# Reading a minibinder interface on 4-amino-4-deoxychorismate lyase

The target is 4-amino-4-deoxychorismate lyase from unclassified Dysgonomonas, and the binder is an 84-residue minibinder.

Target sequence: MNQPLFIETIKVKDGVFYNLPLHIARLKRTAIHFFGVAPSLELSQSMIPEALRIGIVKCRVTYSSQIISVEFEPYVFRHLSSLTLVEDNDIDYTYKAVNRSSLNSLYSRKEDGDDILIVKNGLVTDTSYANVVFENANGLYTPKSYLLGGIKRQFLLQNGIINELVINHEDIRLFSKVYLINAMIDLEDAICVSVSALRTL

Starting binder sequence: MEFRGVRVGNKLRAYRPDPDHPGAHIPVYEREVDDPDELRDTDRRNDELFRRARRNGREATAAEFEALGIEPFDPRDYDRRDDR

Modelled complex:
């Protein structure tokens, strides 16, 4: 019987791995939860193809009870202009599984928007590929009701840069902007939309 | 242009630097190749193509991509959802 597979996507910039301790910790939590054991992950600059040691690169680690593969790919920047609110009270993406069928099904409901913003039991969660951070005059707030504990989300919380808040879908109007964050996307990258660009079905 | 193909699983992808976003890249092609021997041979030819273009101080042309059976890649088709 095949074991489920999981992914860590690690930012590499100019040959340096970012937030590696957080990635290893999540890998261990996931592997221990599903398999009772966790593989060792050893990453070094020499593993990066020489042509990819300059610039921004994704390091994708695929694992189960063992490390299956470590792959490197140049980072592709993409703009985002809108988000479509979609509701799914049954969605579960607690662990970053290779199987994304539930997220892919929801993503297909974005209509003419660029991505979805998922509402579960009335509460704002994640997009298809990012945690979110809402901005108002008082500061930066991330939904307490996230689906996946993203590495950038953890980093920003640990450093006091953002705060958790229970955000229901009606609370969205109390903010001006929503930022997308993940292992590859920093707040400073300003991948964000105005709250006025959020769409309802 | 200092850019070459990257093999990810059974896919061959090529990228060039994004002039508008330092450090980021623009994908220029993707080809899925299931046969391991064909994948290796195509990967080698991609490397030769990009090495040759780089020596000549130019980008690879559309005709050069077509000769390798490579189609232009629409960046909108890139699945960024792996980034989470």
């Amino acid at each position: 019987m095949n074991q489920p597979l999981f992914i860590e996507t690690i930012k590499v910039k100019d040959g340096v791995f970012y937030n590696l301790p957080l990635h290893i910790a999540r890998l261990k939590r996931t592997a221990i939860h599903f398999f009772g054991v966790a593989p060792s992950l050893e990453l070094s600059q020499s593993m990066i193809p020489e042509a990819l040691r300059i610039g921004i690169v994704k390091c994708r680690v695929t694992y189960s009870s063992q490390i299956i593969s470590v792959e490197f790919e140049p980072y592709v920047f993409r703009h985002l202009s809108s988000l479509t609110l979609v509701e799914d009270n049954d969605i579960d993406y607690t662990y970053k599984a290779v199987n994304r069928s539930s997220l892919n099904s929801l993503y297909s409901r974005k209509e003419d928007g660029d991505d979805i913003l998922i509402v579960k039991n009335g509460l704002v969660t994640d997009t298809s590929y990012a945690n979110v951070v809402f901005e108002n005059a008082n500061g930066l707030y991330t939904p307490k009701s996230y689906l996946l504990g993203g590495i950038k989300r953890q980093f920003l919380l640990q450093n006091g840069i953002i705060n958790e808040l229970v955000i229901n879908h009606e609370d969205i109007r109390l903010f001006s902007k929503v930022y997308l964050i993940n292992a590859m996307i920093d707040l400073e990258d300003a991948i964000c939309v105005s709250v006025s660009a959020l769409r309802t079905l | 242009m200092e850019f070459r193909g990257v093999r990810v699983g059974n896919k061959l992808r090529a990228y060039r630097p994004d002039p508008d976003h330092p450090g980021a890249h623009i994908p220029v092609y993707e080809r899925e190749v299931d046969d391991p021997d064909e994948l290796r041979d195509t990967d080698r030819r991609n490397d030769e193509l990009f090495r040759r273009a780089r020596r000549n101080g130019r980008e690879a042309t559309a005709a050069e991509f077509e000769a390798l059976g490579i189609e232009p890649f629409d960046p909108r088709d890139y699945d960024r959802r792996d980034d989470r």

The structures and outcomes described here were all computed; no binding was measured in the laboratory.

## Strands 1 and 2 and the loop at H21

Round 1. Let's talk about R13Y. It was predicted to hurt binding to the target. R13 sits on the binder's strand 2, and the mutation replaced a long, positively charged side chain with an aromatic one. Neither the starting design nor the variant settled into a pose the model trusted, so there were no dependable contacts to compare, and the cause stays open. The starting design remained the parent sequence.

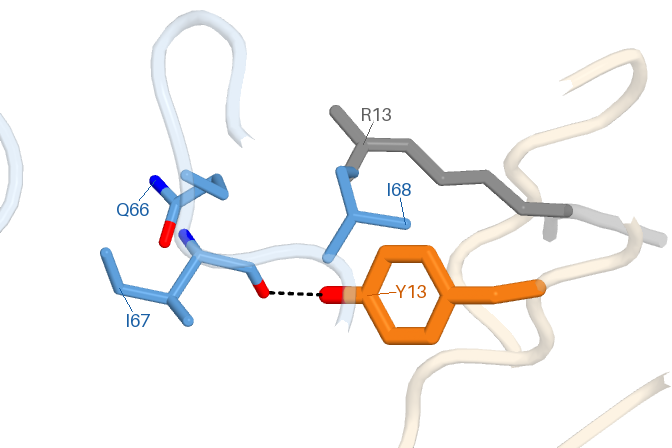
R13Y with target residues Q66, I67 and I68; the old side chain is gray, the new one orange and the target blue. In every panel, a dashed line is a polar contact in that particular model; the text counts only contacts that most of the models share.

Round 2. V6L and H21D, made together, were predicted to weaken binding to the target. V6 lies on the binder's strand 1 and H21 in a loop. The first mutation slightly enlarged a greasy side chain; the second replaced an aromatic ring with a small acid. With no trustworthy pose before or after, the contacts explain nothing, and the loss cannot be assigned to either mutation. The parent sequence was unchanged.

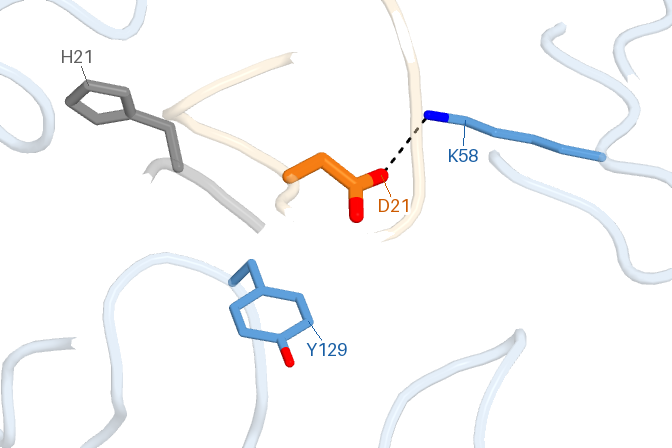
H21D, with target residues K58 and Y129.

## The C-terminal tail and the loop at H21

Round 3. R80E and R84Y, made together, and binding to the target. Predicted direction: upward. Both residues sit in the loop at the binder's C-terminal end, and both had been arginines without a reliable position. In the new model, E80 formed salt bridges with the target's K58 and R60, although it also lay near the like-charged E73. Y84 settled among the target's Y93, L103, D126, S128, Y129, A130 and L148, with an H-bond to D126 and a backbone-to-backbone H-bond with Y129. An acid plausibly suits the basic pair K58 and R60 better than an arginine does, but the two mutations came together, so neither can claim the gain. Both were carried into the new parent sequence.

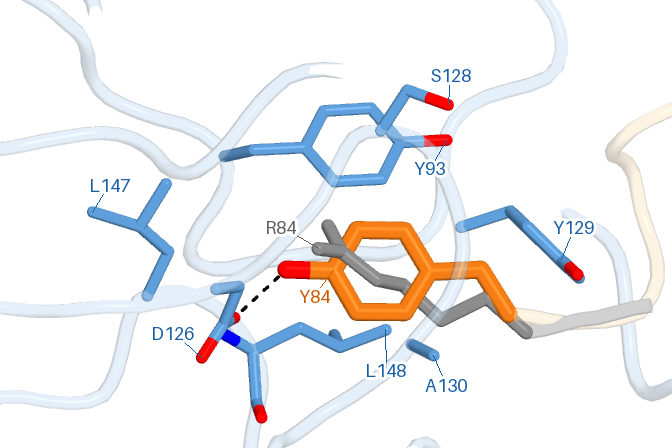
R84Y, with target residues Y93, D126, S128, Y129, A130, L147 and L148.

Round 4. Let's talk about H21D, this time on its own. It was predicted to hurt binding to the target, and by a large margin. In the parent sequence, H21 rested against the target's F77. With aspartate there, the model no longer gave a trustworthy pose. A likely reason is that a small, charged side chain is a poor partner for an aromatic ring. H21 stayed.

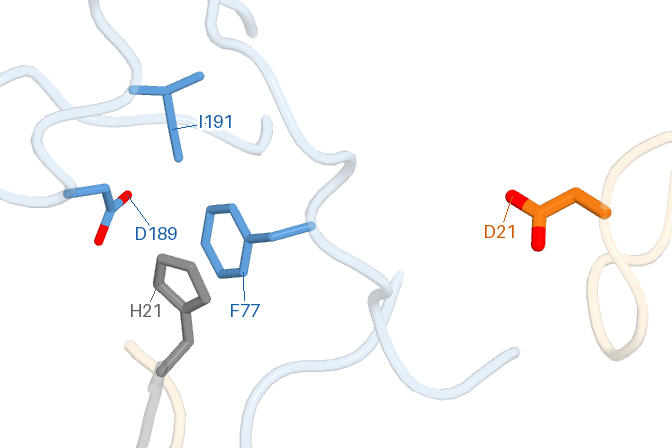
H21D, with target residues F77, D189 and I191.

Round 5. Y84F was predicted to weaken binding to the target severely. This mutation removed only the hydroxyl group from Y84 and kept the ring. The parent's Y84 combined broad contact, from Y93 to L148 on the target, with an H-bond to D126; the variant had no dependable pose at all. Phenylalanine cannot make that side-chain H-bond, which suggests that the hydroxyl matters here and that the ring alone is not enough. Y84 was kept.

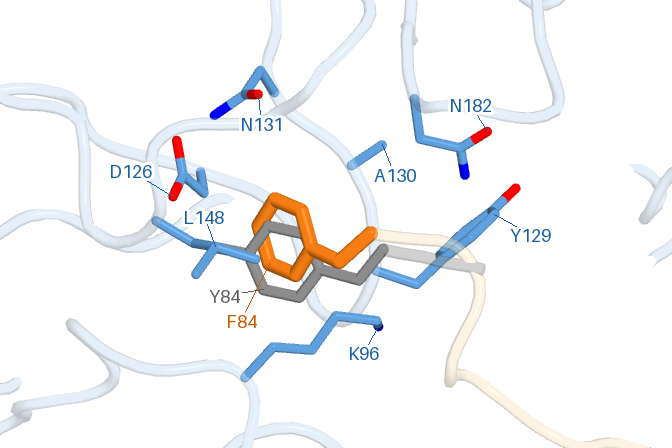
Y84F, with target residues K96, D126, Y129, A130, N131, L148 and N182.

Round 6. E80D and binding to the target. Predicted direction: none, or close to it. Aspartate carries the same negative charge as glutamate on a shorter side chain. The salt bridge to the target's R60 survived, the one to K58 did not, and the acid still sat near E73. The retained charge probably accounts for the small effect. Since nothing was gained, E80 stayed in the parent sequence.

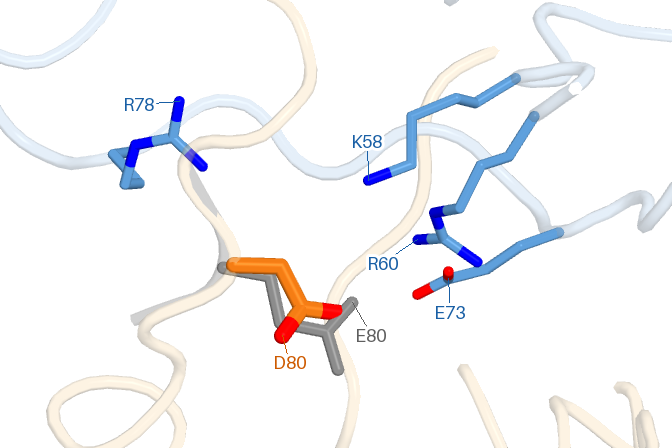
E80D, with target residues K58, R60, E73 and R78.

## Helix 1

Round 7. Let's talk about R52D. It was predicted to help binding to the target. Residue 52 is on the binder's helix 1, and neither the arginine nor the aspartate kept a lasting contact with the target. The one recorded change was elsewhere: the binder's R81 no longer lay against the target's R78. Losing a contact does not explain a gain, so the reason is unknown. D52 joined the parent sequence.

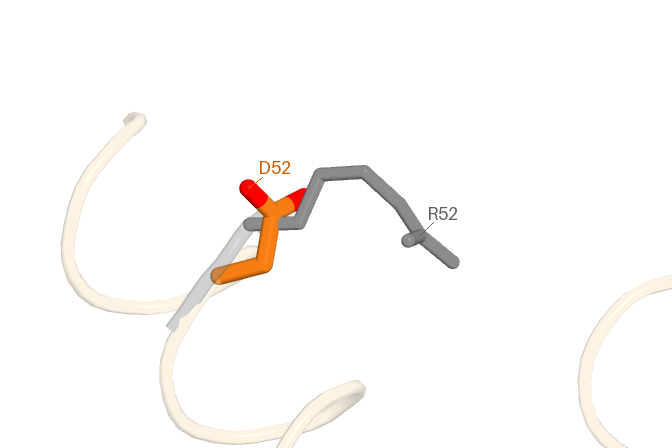
R52D on the binder's helix 1, with no target residue close enough to be drawn.

Round 8. F50L was predicted to weaken binding to the target by a large margin. F50 is also on helix 1 and made no lasting contact with the target in the parent sequence. Even so, changing it to leucine cost the model its trusted pose. Perhaps the larger aromatic side chain helps hold the binder's own fold together, but the contacts with the target cannot show this. F50 remained.

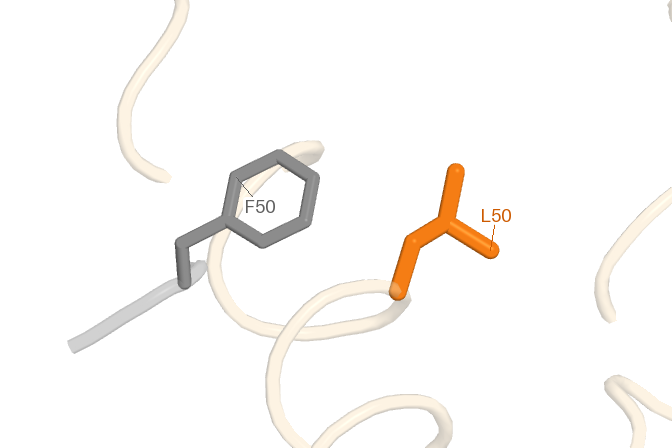
F50L on the binder's helix 1, with no target residue close enough to be drawn.

## The strands and their neighboring loops

Round 9. Y15R and H21Q, made together, and binding to the target. Predicted direction: steeply downward. On strand 2, the parent's Y15 formed an H-bond with the target's E73 and lay against P74 and V76. In the loop, H21 touched F77. Neither new side chain had a dependable position. Both mutations removed an aromatic ring from a place where one had met the target, which may be part of the reason, but their effects cannot be separated. The parent sequence kept Y15 and H21.

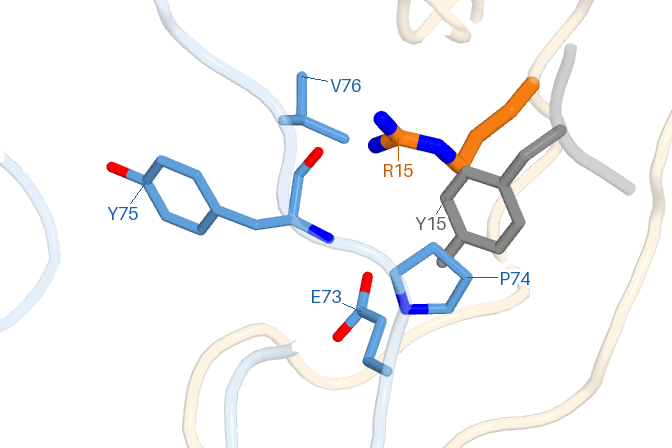
Y15R, with target residues E73, P74, Y75 and V76.

Round 10. Let's talk about H25Y. It was predicted to leave binding to the target about the same. H25, on strand 3, rested on the target's P74 and shared a backbone-to-backbone H-bond with Y75. Tyrosine kept both contacts and added an H-bond to the backbone of I54. One aromatic side chain replaced another, which fits the small effect; the extra H-bond brought no clear predicted benefit. H25 stayed.

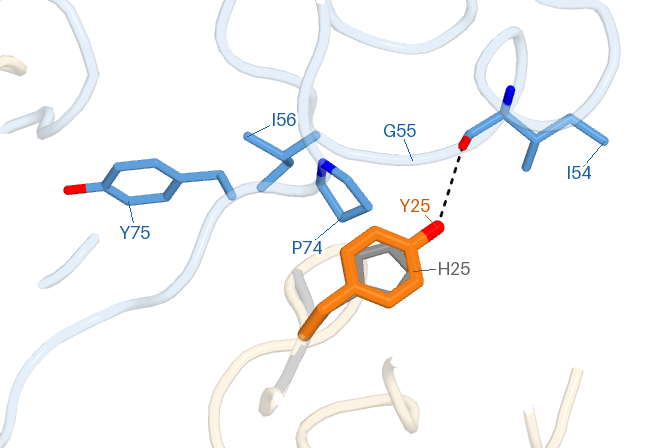
H25Y, with target residues I54, G55, I56, P74 and Y75.

Round 11. R4M was predicted to strengthen binding to the target. On strand 1, the parent's R4 made an H-bond to the backbone of the target's I54. M4 gave that up and lay against L52 instead. Elsewhere, the binder's R81 regained its contact with R78, while Y84 lost its backbone H-bond with Y129. A flexible, uncharged side chain may simply suit the greasy L52 better than a charged one. M4 entered the parent sequence.

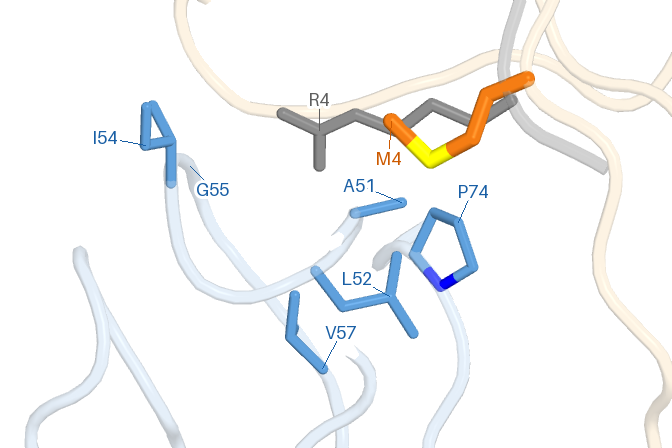
R4M, with target residues A51, L52, I54, G55, V57 and P74.

Round 12. P19E and binding to the target. Predicted direction: steeply downward. P19 is in a loop, and neither proline nor glutamate held a lasting contact with the target. Other contacts shifted in both directions: M4 reached P74 and Y84 recovered its backbone H-bond with Y129, but Y15 lost its H-bond to E73. That last change agrees with the outcome without proving its cause. Proline is also unusually rigid, so the loop's shape may have been disturbed. P19 was retained.

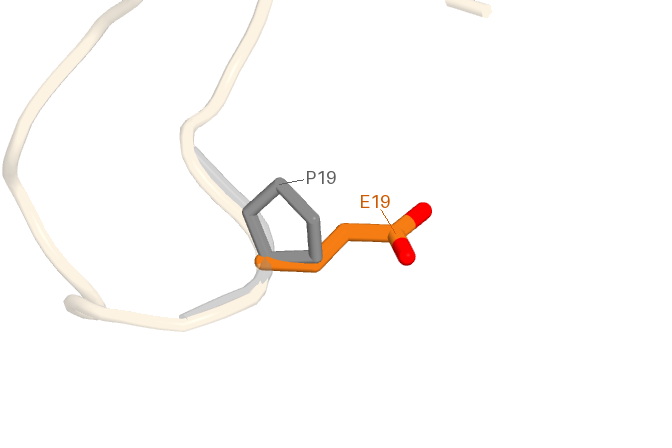
P19E in the binder's loop, with no target residue close enough to be drawn.

## The tail and the G23 loop

Round 13. Let's talk about Y78D. It was predicted to hurt binding to the target badly. In the parent sequence, Y78 made H-bonds with the target's K58 and E73, lay against V76, and used its own backbone for an H-bond to R78. D78 held none of these. Y15 also lost its H-bond to E73, and E80 its salt bridge with K58, although Y84 regained its backbone H-bond with Y129. An acid this close to the acidic E73 is probably unwelcome, and it brings no ring to set against V76. Y78 stayed.

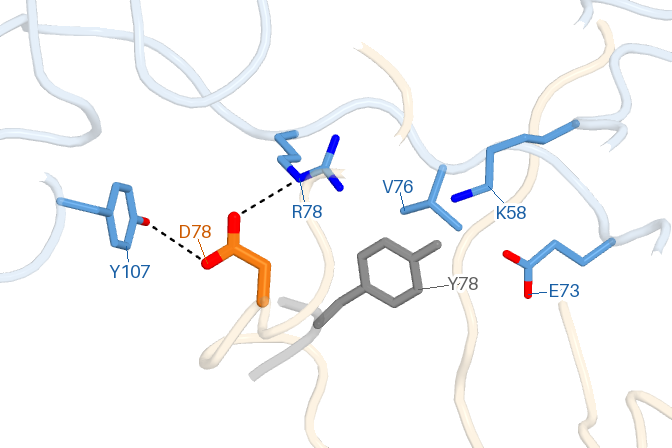
Y78D, with target residues K58, E73, V76, R78 and Y107.

Round 14. G23P and E80V, made together, were predicted to weaken binding to the target by a large margin. In its loop, G23 shared a backbone-to-backbone H-bond with the target's I56. E80 held salt bridges with K58 and R60, and its backbone made an H-bond to R78. The variant had no trustworthy pose. Valine has no charge to offer the basic pair, which may have contributed, but the proline could equally be responsible. Both original residues were kept.

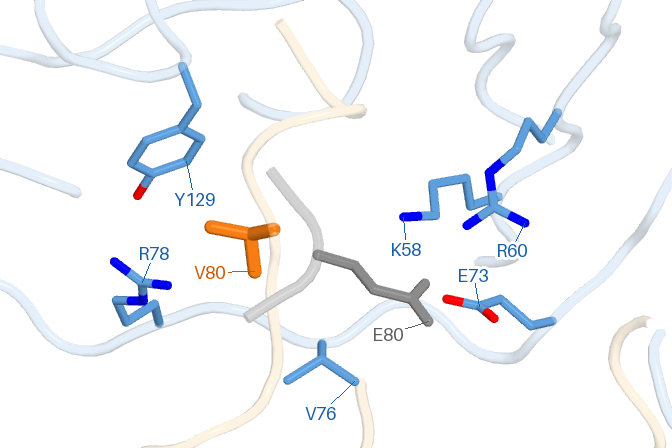
E80V, with target residues K58, R60, E73, V76, R78 and Y129.

Round 15. G23Y and Y84F, made together, and binding to the target. Predicted direction: steeply downward. The parent's G23 still paired with the backbone of I56, and Y84 still had its H-bond to D126 and its wide contact with the target. Both positions lost their dependable placement. Y84F had already failed by itself in an earlier parent sequence, and loss of the hydroxyl's H-bond may again be involved. What G23Y added cannot be read from this pair. The parent sequence stood.

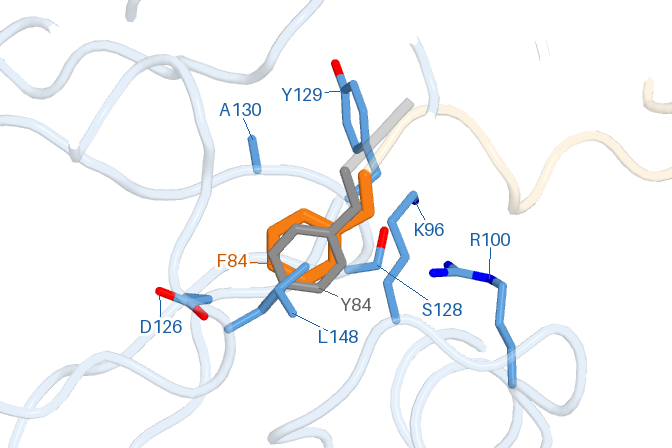
Y84F, with target residues K96, R100, D126, S128, Y129, A130 and L148.

## Strand 2 and helix 1

Round 16. Let's talk about Y15V. It was predicted to hurt binding to the target by a large margin. Valine still touched P74, but the H-bond to E73 was gone. Y84 meanwhile regained its backbone H-bond with Y129, which did not rescue the prediction. Valine's side chain cannot form an H-bond, so the lost link to E73 is a reasonable explanation. Y15 stayed.

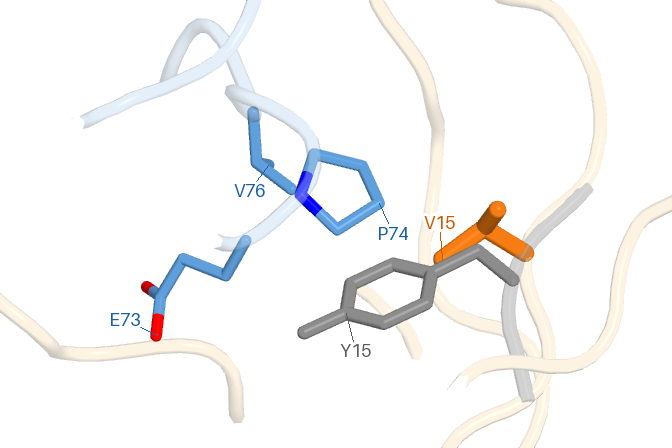
Y15V, with target residues E73, P74 and V76.

Round 17. N46Y was predicted to strengthen binding to the target. Residue 46 is on helix 1, where neither asparagine nor tyrosine held a lasting contact with the target. The backbone H-bond between Y84 and Y129 returned, but it had also appeared in variants predicted to be much worse, so it is a weak explanation. The cause remains unknown. Y46 was carried forward.

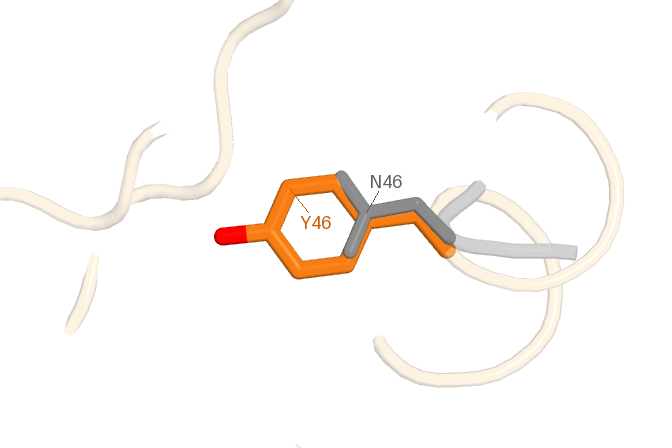
N46Y on the binder's helix 1, with no target residue close enough to be drawn.

## The final complex

The overall best design is the one from round 17, carrying R4M, N46Y, R52D, R80E and R84Y. It was predicted to bind far better than the starting design, and its modelled pose is a confident one.

Final binder sequence: MEFMGVRVGNKLRAYRPDPDHPGAHIPVYEREVDDPDELRDTDRRYDELFRDARRNGREATAAEFEALGIEPFDPRDYDERDDY

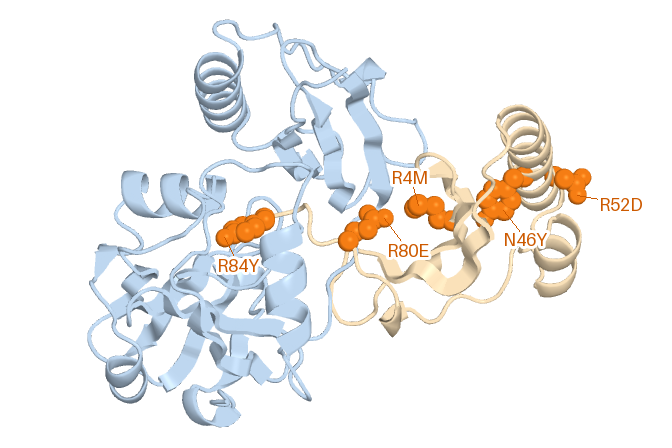
The whole final complex, with the target in pale blue, the binder in pale orange and the side chains that differ from the start as orange spheres.

## What this target wants from a binder

The predictions favor a C-terminal tail that brings acid to the target's basic K58 and R60. At position 80, glutamate and aspartate were predicted to perform alike; valine fared much worse, but only alongside G23P. In the final model D82 also bridges K58 and R60, though it was never varied. At position 84 the predictions favor tyrosine, whose ring and hydroxyl both appear useful near D126.

Around the target's E73, P74, V76 and F77, they favor aromatic side chains, with H-bonding ability where E73 is in reach. Y15 and Y78 fit that description, and H21 meets F77. Position 25 accepted either histidine or tyrosine. Near L52, uncharged methionine at position 4 was preferred to arginine. G23 is best left alone, although both of its replacements were tested only in pairs.

The clearest things to avoid are aspartate at positions 21 and 78, and the loss of the hydroxyl at position 84. Residues away from the interface also deserve care: P19 and F50 were costly to change, while D52 and Y46 brought predicted gains that the contacts do not explain.